Side chain choices for a minibinder against an Asp23 family protein

The target was a cell envelope-related Asp23 family protein from Streptosporangiaceae, possibly a single domain of it: MTPAGSNPETAAGTDTGPDLGAGVIAERVRGCPGVAKLSGGPFGTVATYLPGDRLTGVSVDERAVEIAIVATLDRPLPEIADEVRRAVADLVGERRVNVRIDDIMERS

The starting minibinder had 67 residues: GKKWRNKLIFAIPVKSPKEAKRLMELLIKYFGPYAEEIKKMREEFYERAKKEKGATFIFEKIEESEN

Modelled complex:
């Protein structure tokens, strides 16, 4: 039996609602190398709705987290996706993490 | 150990057949694990980009994470 609950992240948040977690997820994704910015896609469908606001590029539900980005073309896209997943792993629990790449910024 | 299924999704618009060819060249060159799958898709993608004066390249891969 593996003690899966011994990570340094405690249950510090008393409200584990998807909206609160989405903001922290977005900040961590923005810090990843290879992520130029968050994107909602051509139809803006990847988003989290907050009181009086809208968080573009992150959508959280019970089974999955969807993260939509614009990637730089300076490293392999699978590596960028893996780094994004690792950056948010402690926030998403057992959820799947889907990375959507809506654009690529070619270095010029 | 734990396993879960993640998706990697490309949904990248191009506005011309020239852009479509450039995108395919970049993906084949820089994303080697998927290059063969992308090569199989490029003829259909070029035809769509030509016929519709643009297209969106859509590629979805389900990846299994292993610890």
């Amino acid at each position: 039996m593996t003690p899966a609950g011994s990570n340094p992240e405690t249950a510090a948040g008393t409200d584990t609602g998807p909206d609160l977690g989405a903001g922290v997820i977005a900040e961590r994704v923005r810090g990843c190398p290879g992520v130029a910015k968050l994107s909602g896609g051509p139809f803006g469908t990847v988003a989290t709705y907050l009181p009086g606001d809208r968080l573009t590029g992150v959508s959280v539900d019970e089974r999955a987290v969807e993260i939509a980005i614009v990637a730089t073309l300076d490293r392999p896209l699978p590596e960028i996706a893996d780094e994004v997943r690792r950056a948010v792993a402690d926030l998403v629990g057992e959820r799947r993490v889907n990375v959507r790449i809506d654009d690529i910024m070619e270095r010029s | 150990g734990k396993k879960w299924r993640n998706k990697l999704i490309f949904a990248i618009p191009v506005k011309s057949p020239k852009e479509a060819k450039r995108l395919m060249e970049l993906l084949i060159k820089y994303f080697g694990p998927y290059a063969e799958e992308i090569k199989k898709m490029r003829e259909e993608f070029y035809e769509r980009a030509k016929k519709e004066k643009g297209a969106t390249f859509i590629f979805e891969k389900i990846e299994e994470s292993e610890n």

The site centered on a target strand, Arg96 to Ile101, which paired with the binder's first strand through backbone hydrogen bonds. Beside it, a target helix presented nonpolar Leu77 and Pro78 and charged Asp82 and Arg85, while the flanking loops carried acidic Glu94, Asp102, Asp103 and Glu106. All structures and outcomes here came from computation, and none was measured experimentally. Each trial was compared with the parent sequence, meaning the best design up to that point.

Trial 1 made Leu23→Lys in the binder's first helix, where leucine had rested against target Ile104. Predicted binding was essentially unchanged. The lysine formed a salt bridge with target Asp103, and binder Leu26 reached target Glu106, so a nonpolar contact was probably traded for interactions of similar worth. The mutation was not kept.

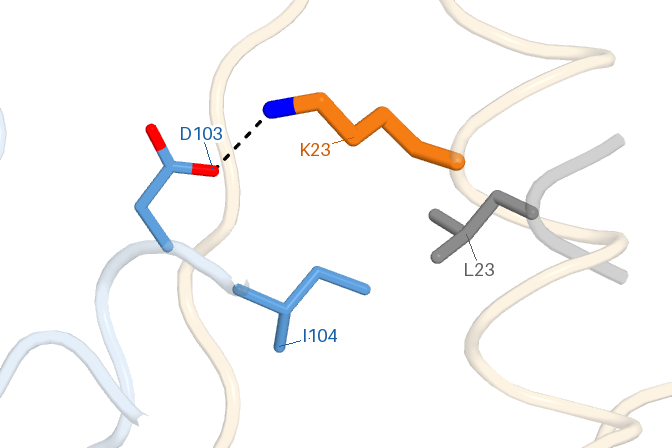
Leu23→Lys, with the old side chain in gray, the new one in orange, and target Asp103 and Ile104 in blue. Each close-up shows one of several predicted models, with close polar atoms joined by dashes; the text goes by what most predictions agree on, which may be fewer bonds.

In trial 2, Leu8→Val shortened a first-strand side chain that had touched target Ile101. The variant underperformed in silico and was dropped. No reliable bound structure emerged, so it is only an inference that valine lacked the reach to cover this nonpolar spot.

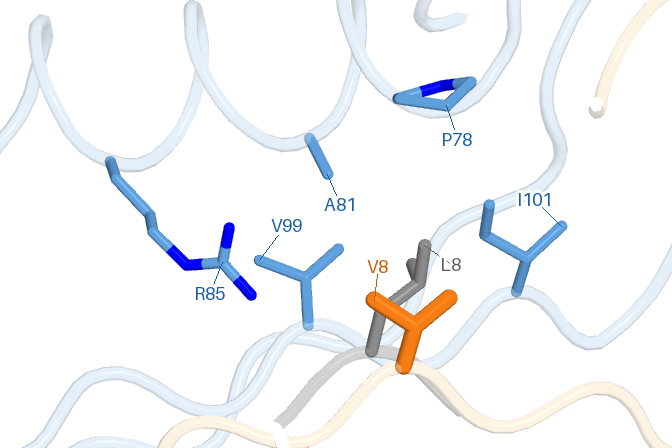
Leu8→Val near target Pro78, Ala81, Arg85, Val99 and Ile101.

Trial 3, Lys2→Phe, replaced a loop lysine that had lain against target Glu94 in a salt bridge. The change was computed to be neutral, and the parent sequence stayed. Phenylalanine found no lasting partner, while binder Ile12 met target Ile101 and binder Leu26 met target Glu106. A salt bridge so near the chain end may have contributed little.

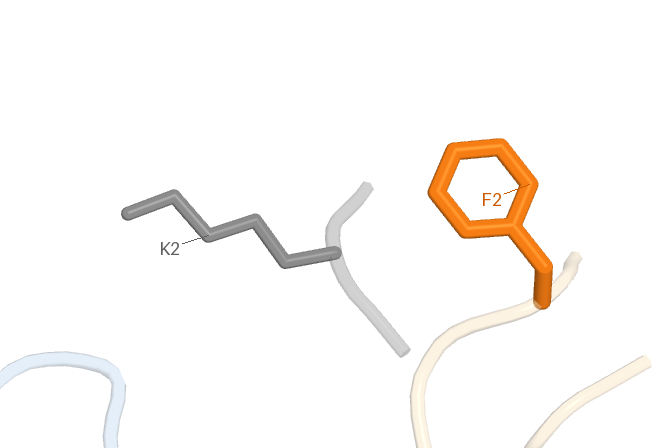
Lys2→Phe, with the old binder laid onto the new pose and no target residue close enough to draw.

Trial 4 tested Ile9→Pro. The isoleucine had contacted target Arg100, and its backbone had hydrogen bonded with target Val99 and Ile101. This mutation was predicted to impair binding and was discarded. The complex could not be modelled with confidence, but proline lacks an amide hydrogen and restricts the backbone, so it plausibly disrupted the strand pairing.

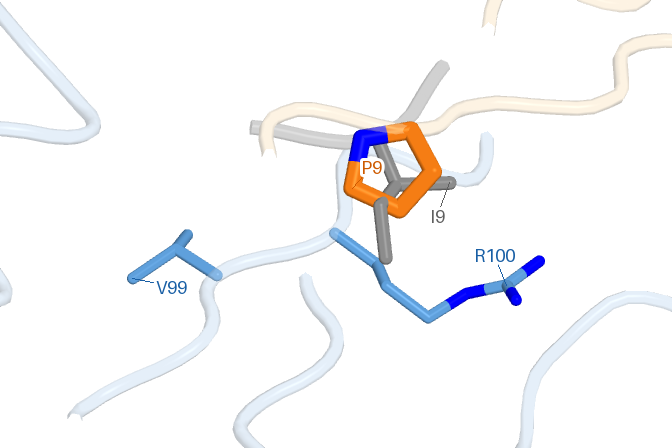
Ile9→Pro beside target Val99 and Arg100.

Trial 5 introduced Asn6→Glu, at a strand residue that had touched target Arg85 and Val97 and hydrogen bonded to the Val97 backbone. There was no predicted gain or loss, so asparagine stayed. Glutamate kept a hydrogen bond to that backbone, formed a salt bridge with Arg85 and leaned on target Arg96. The cost of stripping water from the charges may have offset their attraction.

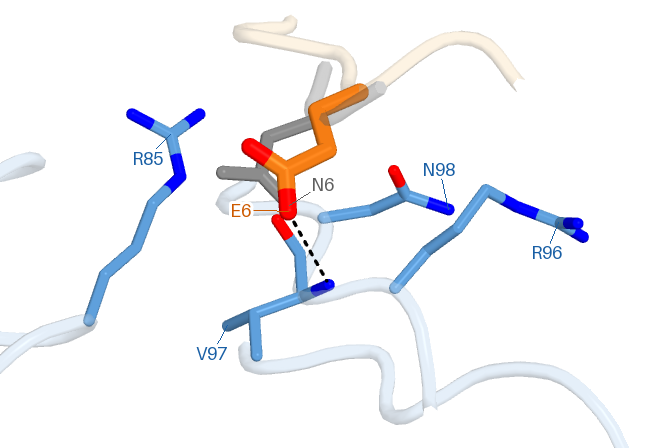
Asn6→Glu among target Arg85, Arg96, Val97 and Asn98.

Trial 6 changed the same neighbor of target Arg85 and Val97 with Asn6→His. It performed like the parent sequence in silico and was not adopted. Histidine preserved the Arg85 contact and the bond to the Val97 backbone, which suggested that several polar side chains could serve here.

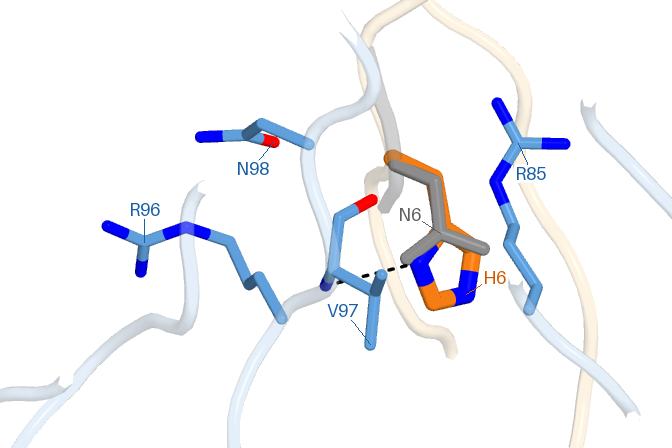
Asn6→His with target Arg85, Arg96, Val97 and Asn98.

In trial 7, Ala11→Met enlarged a residue whose backbone had paired with target Ile101. Computed binding held level, and alanine was retained. Methionine maintained the pairing and extended to target Pro42 and Arg100. The backbone probably did the main work at this position, since the extra contacts brought no evident benefit.

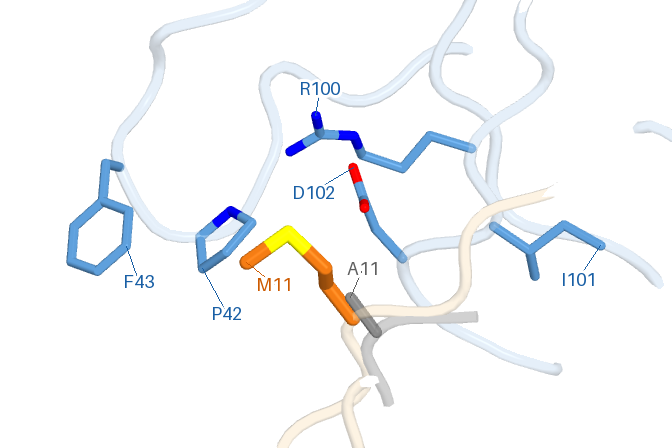
Ala11→Met near target Pro42, Phe43, Arg100, Ile101 and Asp102.

Trial 8 made Trp4→Ile early in the first strand, where tryptophan had only grazed target Arg95 and Arg96. This was predicted to improve binding, and the variant became the parent sequence. Isoleucine settled against Arg96, and binder Leu26 gained contact with target Glu106, although that had also happened in neutral trials. A compact, beta-branched side chain favors strand geometry and likely fitted along the arginine's aliphatic stem better than the bulky indole had.

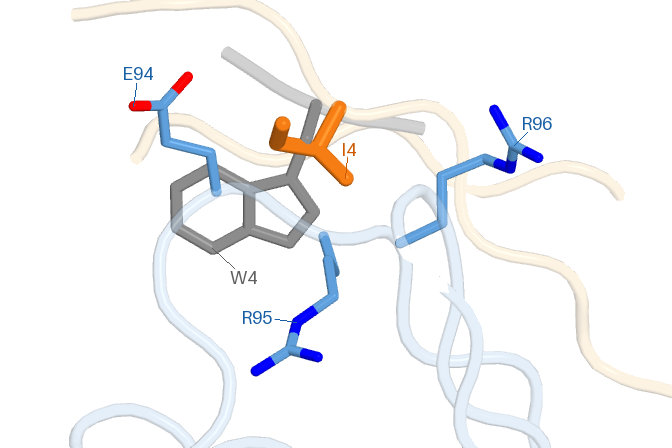
Trp4→Ile beside target Glu94, Arg95 and Arg96.

Trial 9 combined Asn6→His, at the contact with target Arg85 and Val97, and Arg48→Leu, at a second-helix position with no stable target partner. Together they were computed to be neutral, and neither was carried forward. Histidine kept the old contacts and added target Arg96. Binder Ile4 reached target Glu94, while target Ile104 lost binder Leu23 and Leu26 but gained binder Ile12. These shifts may have roughly cancelled.

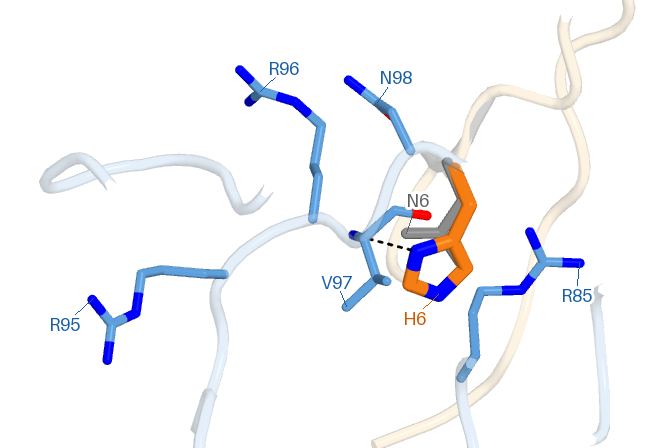
Asn6→His near target Arg85 and Arg95 to Asn98.

Trial 10 paired Asn6→Leu with Lys7→Thr. The asparagine had engaged target Arg85 and Val97, and the lysine had lain against target Asn98 while its backbone bonded to target Arg85, Asn98 and Val99. The result was a large predicted loss, and the pair was rejected. With no trustworthy pose, contacts could not explain it. The hydrogen bond network may have been disturbed, but neither mutation could be blamed individually.

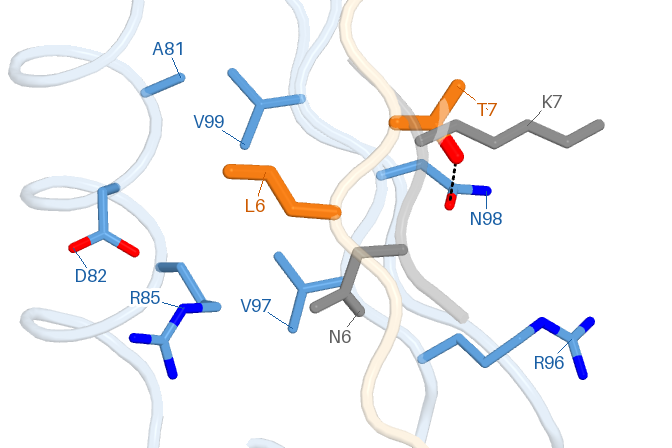
Asn6→Leu and Lys7→Thr with target Ala81, Asp82, Arg85 and Arg96 to Val99.

Trial 11 joined Phe10→Met with Leu23→Lys. The phenylalanine had sat against target Leu77 and Ile101, and the leucine against target Ile104. The double mutant outperformed the parent sequence in silico and replaced it. Methionine only brushed Leu77 and Ile101, while lysine formed its salt bridge with target Asp103. Binder Leu27 picked up target Ile104, binder Ile4 reached target Glu94, and binder Leu8 lost target Val99. Leu23→Lys had been neutral alone in the starting design, so the flexible methionine may have eased the fit, or the two may have worked only together.

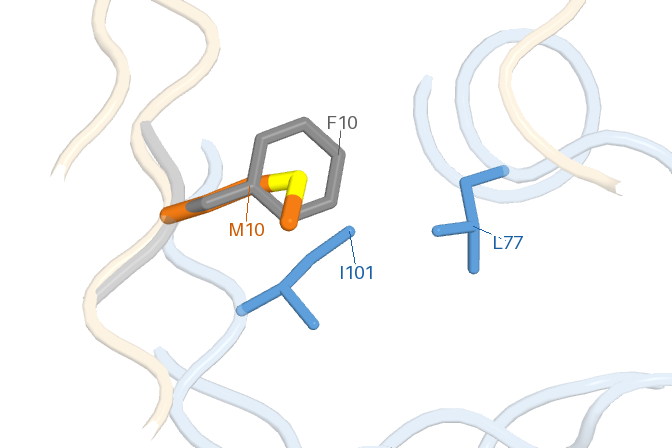
Phe10→Met next to target Leu77 and Ile101.

In trial 12, Phe31→Ala removed a first-helix ring that had pressed on target Leu77 and Pro78. It was computed to be strongly favorable and entered the parent sequence. Alanine hardly reached Pro78, but binder Met10 now rested on Leu77, and binder Lys2 regained its salt bridge with target Glu94. The ring had probably crowded the target helix, and removing it may have let the rest of the binder seat better.

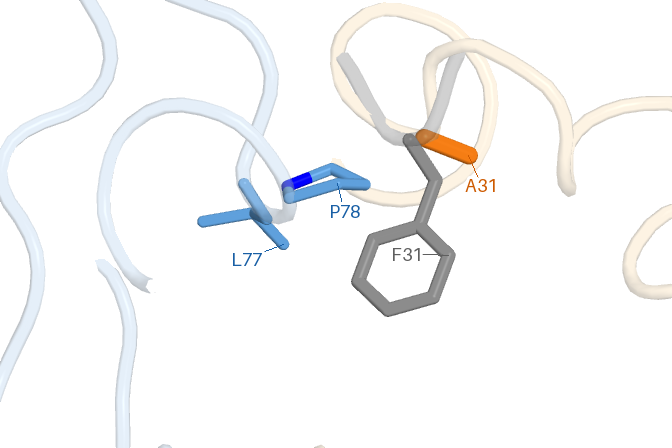
Phe31→Ala facing target Leu77 and Pro78.

Trial 13, Ile4→Val, trimmed the residue lying against target Glu94 and Arg96. The prediction scarcely moved, and isoleucine stayed. Valine held on to Arg96, although Glu94 lost both this contact and its salt bridge with binder Lys2. That fitted the idea that a branched residue on Arg96 mattered more than the Glu94 contacts.

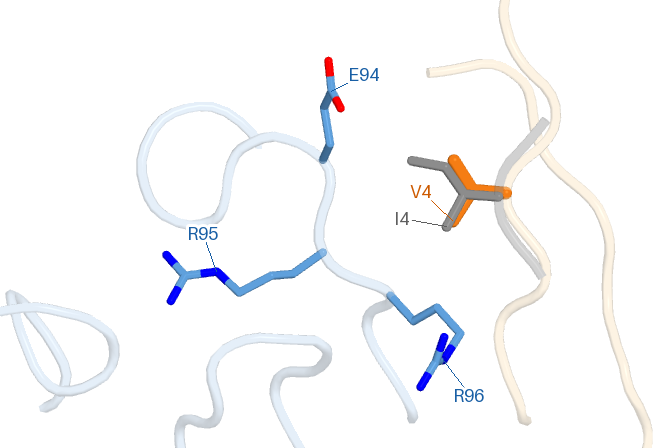
Ile4→Val beside target Glu94, Arg95 and Arg96.

Trial 14 placed Asn67→His at the binder's C terminus, which had touched target Glu94. The variant tied with the parent sequence in silico and was set aside. Histidine contacted target Gly93 as well as Glu94, but a presumably mobile chain end had little influence.

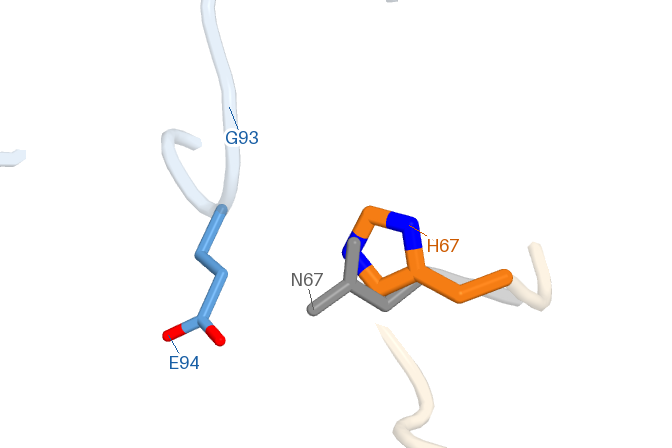
Asn67→His near target Gly93 and Glu94.

Trial 15 made Glu63→Gln in the binder's second strand. The glutamate had formed a salt bridge with target Arg85 while sitting near the like charge of target Asp82. The computed effect was negligible, so glutamate remained. Glutamine lay against Arg85 and hydrogen bonded to it. Losing an attraction and a repulsion together probably left the balance unchanged.

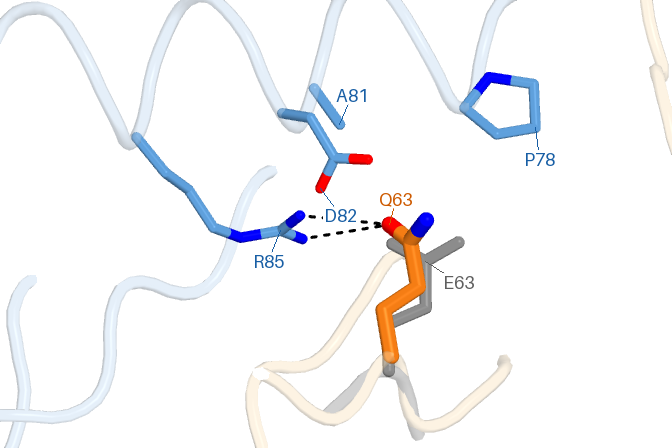
Glu63→Gln with target Pro78, Ala81, Asp82 and Arg85.

Trial 16 combined Asn6→Gln, at the contact with target Arg85 and Val97, with Ala31→Phe, where alanine had just skimmed target Pro78. The pair was predicted to impair binding severely and was dropped. Glutamine kept the asparagine's contacts and added target Arg96, and the ring returned to target Leu77 and Pro78. Binder Ile4 lost Arg96, and binder Ile12 lost target Asp102. Because trial 12 had isolated position 31, the ring was the likelier cause, though a contribution from glutamine could not be excluded.

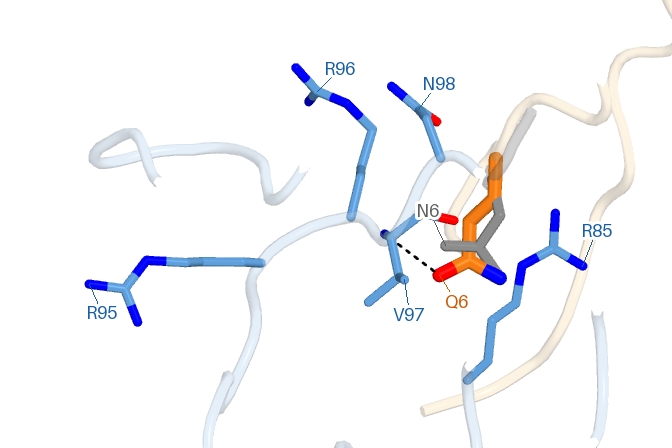
Asn6→Gln near target Arg85 and Arg95 to Asn98.

Trial 17 tested Asn6→His with Ile12→Met. The asparagine had touched target Arg85 and Val97, and the isoleucine had nestled against target Ile101, Asp102 and Asp103. The variant underperformed by a wide margin in silico and was not kept. Histidine retained the old contacts and added target Arg96, but methionine shifted to target Ile104, which binder Leu27 no longer touched. Binder Leu8 moved from Ile101 to target Val99, and binder Pro13 met Asp103. Histidine had been tolerated in earlier backgrounds, so suspicion fell on the loss of the branched isoleucine, although that mutation was never tested alone.

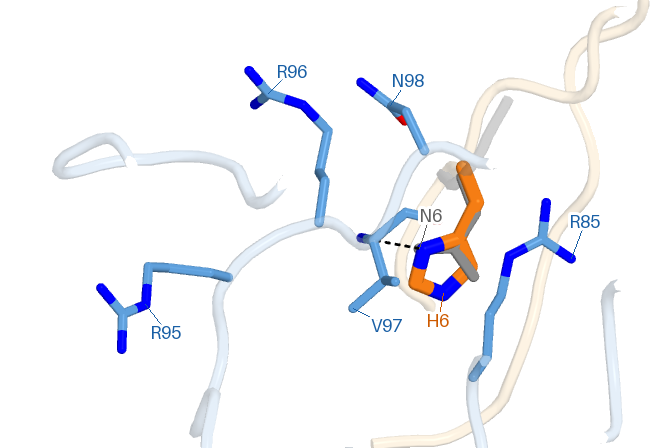
Asn6→His among target Arg85, Arg95, Arg96, Val97 and Asn98.

The best design overall came from trial 12 and carried Trp4→Ile, Phe10→Met, Leu23→Lys and Phe31→Ala. It showed a large predicted gain over the start, with a confidently modelled interface.

Its sequence was: GKKIRNKLIMAIPVKSPKEAKRKMELLIKYAGPYAEEIKKMREEFYERAKKEKGATFIFEKIEESEN

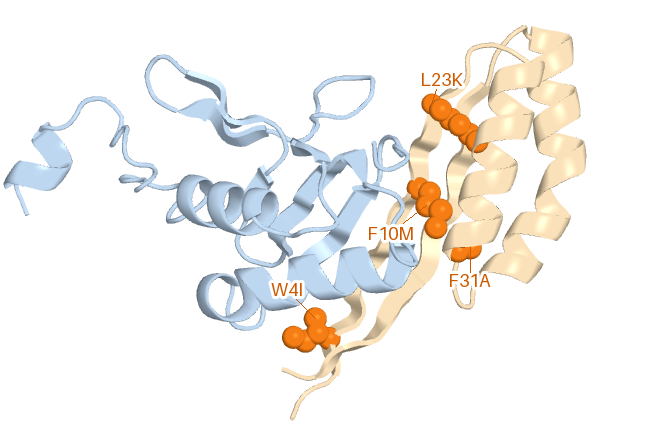
The whole final complex, with the target in pale blue, the binder in pale orange, and side chains that differ from the start as orange spheres.

Against this target, the predictions favored a binder strand whose backbone at positions 7, 9 and 11 paired with target Val99 and Ile101. Along it, they preferred isoleucine or valine at position 4 against target Arg96, leucine at 8 against target Pro78 and Ile101, and probably isoleucine at 12 against target Ile101 to Asp103. Position 6 accepted asparagine, glutamate or histidine, each bonded to the target Val97 backbone. Binder Met10 on target Leu77 and binder Lys23 on target Asp103 were favored as a pair, and a small alanine was strongly preferred at 31. Binder Leu26, Leu27, Tyr30 and Tyr34 completed the modelled interface around target Leu73, Pro78 and Ile104.

The predictions argued against phenylalanine at binder position 31, proline at 9 and valine at 8, and against the combinations of Leu6 with Thr7 and His6 with Met12. Single added salt bridges and changes at the chain ends made little computed difference, so the favored binder kept its strand pairing intact and left room for the target helix.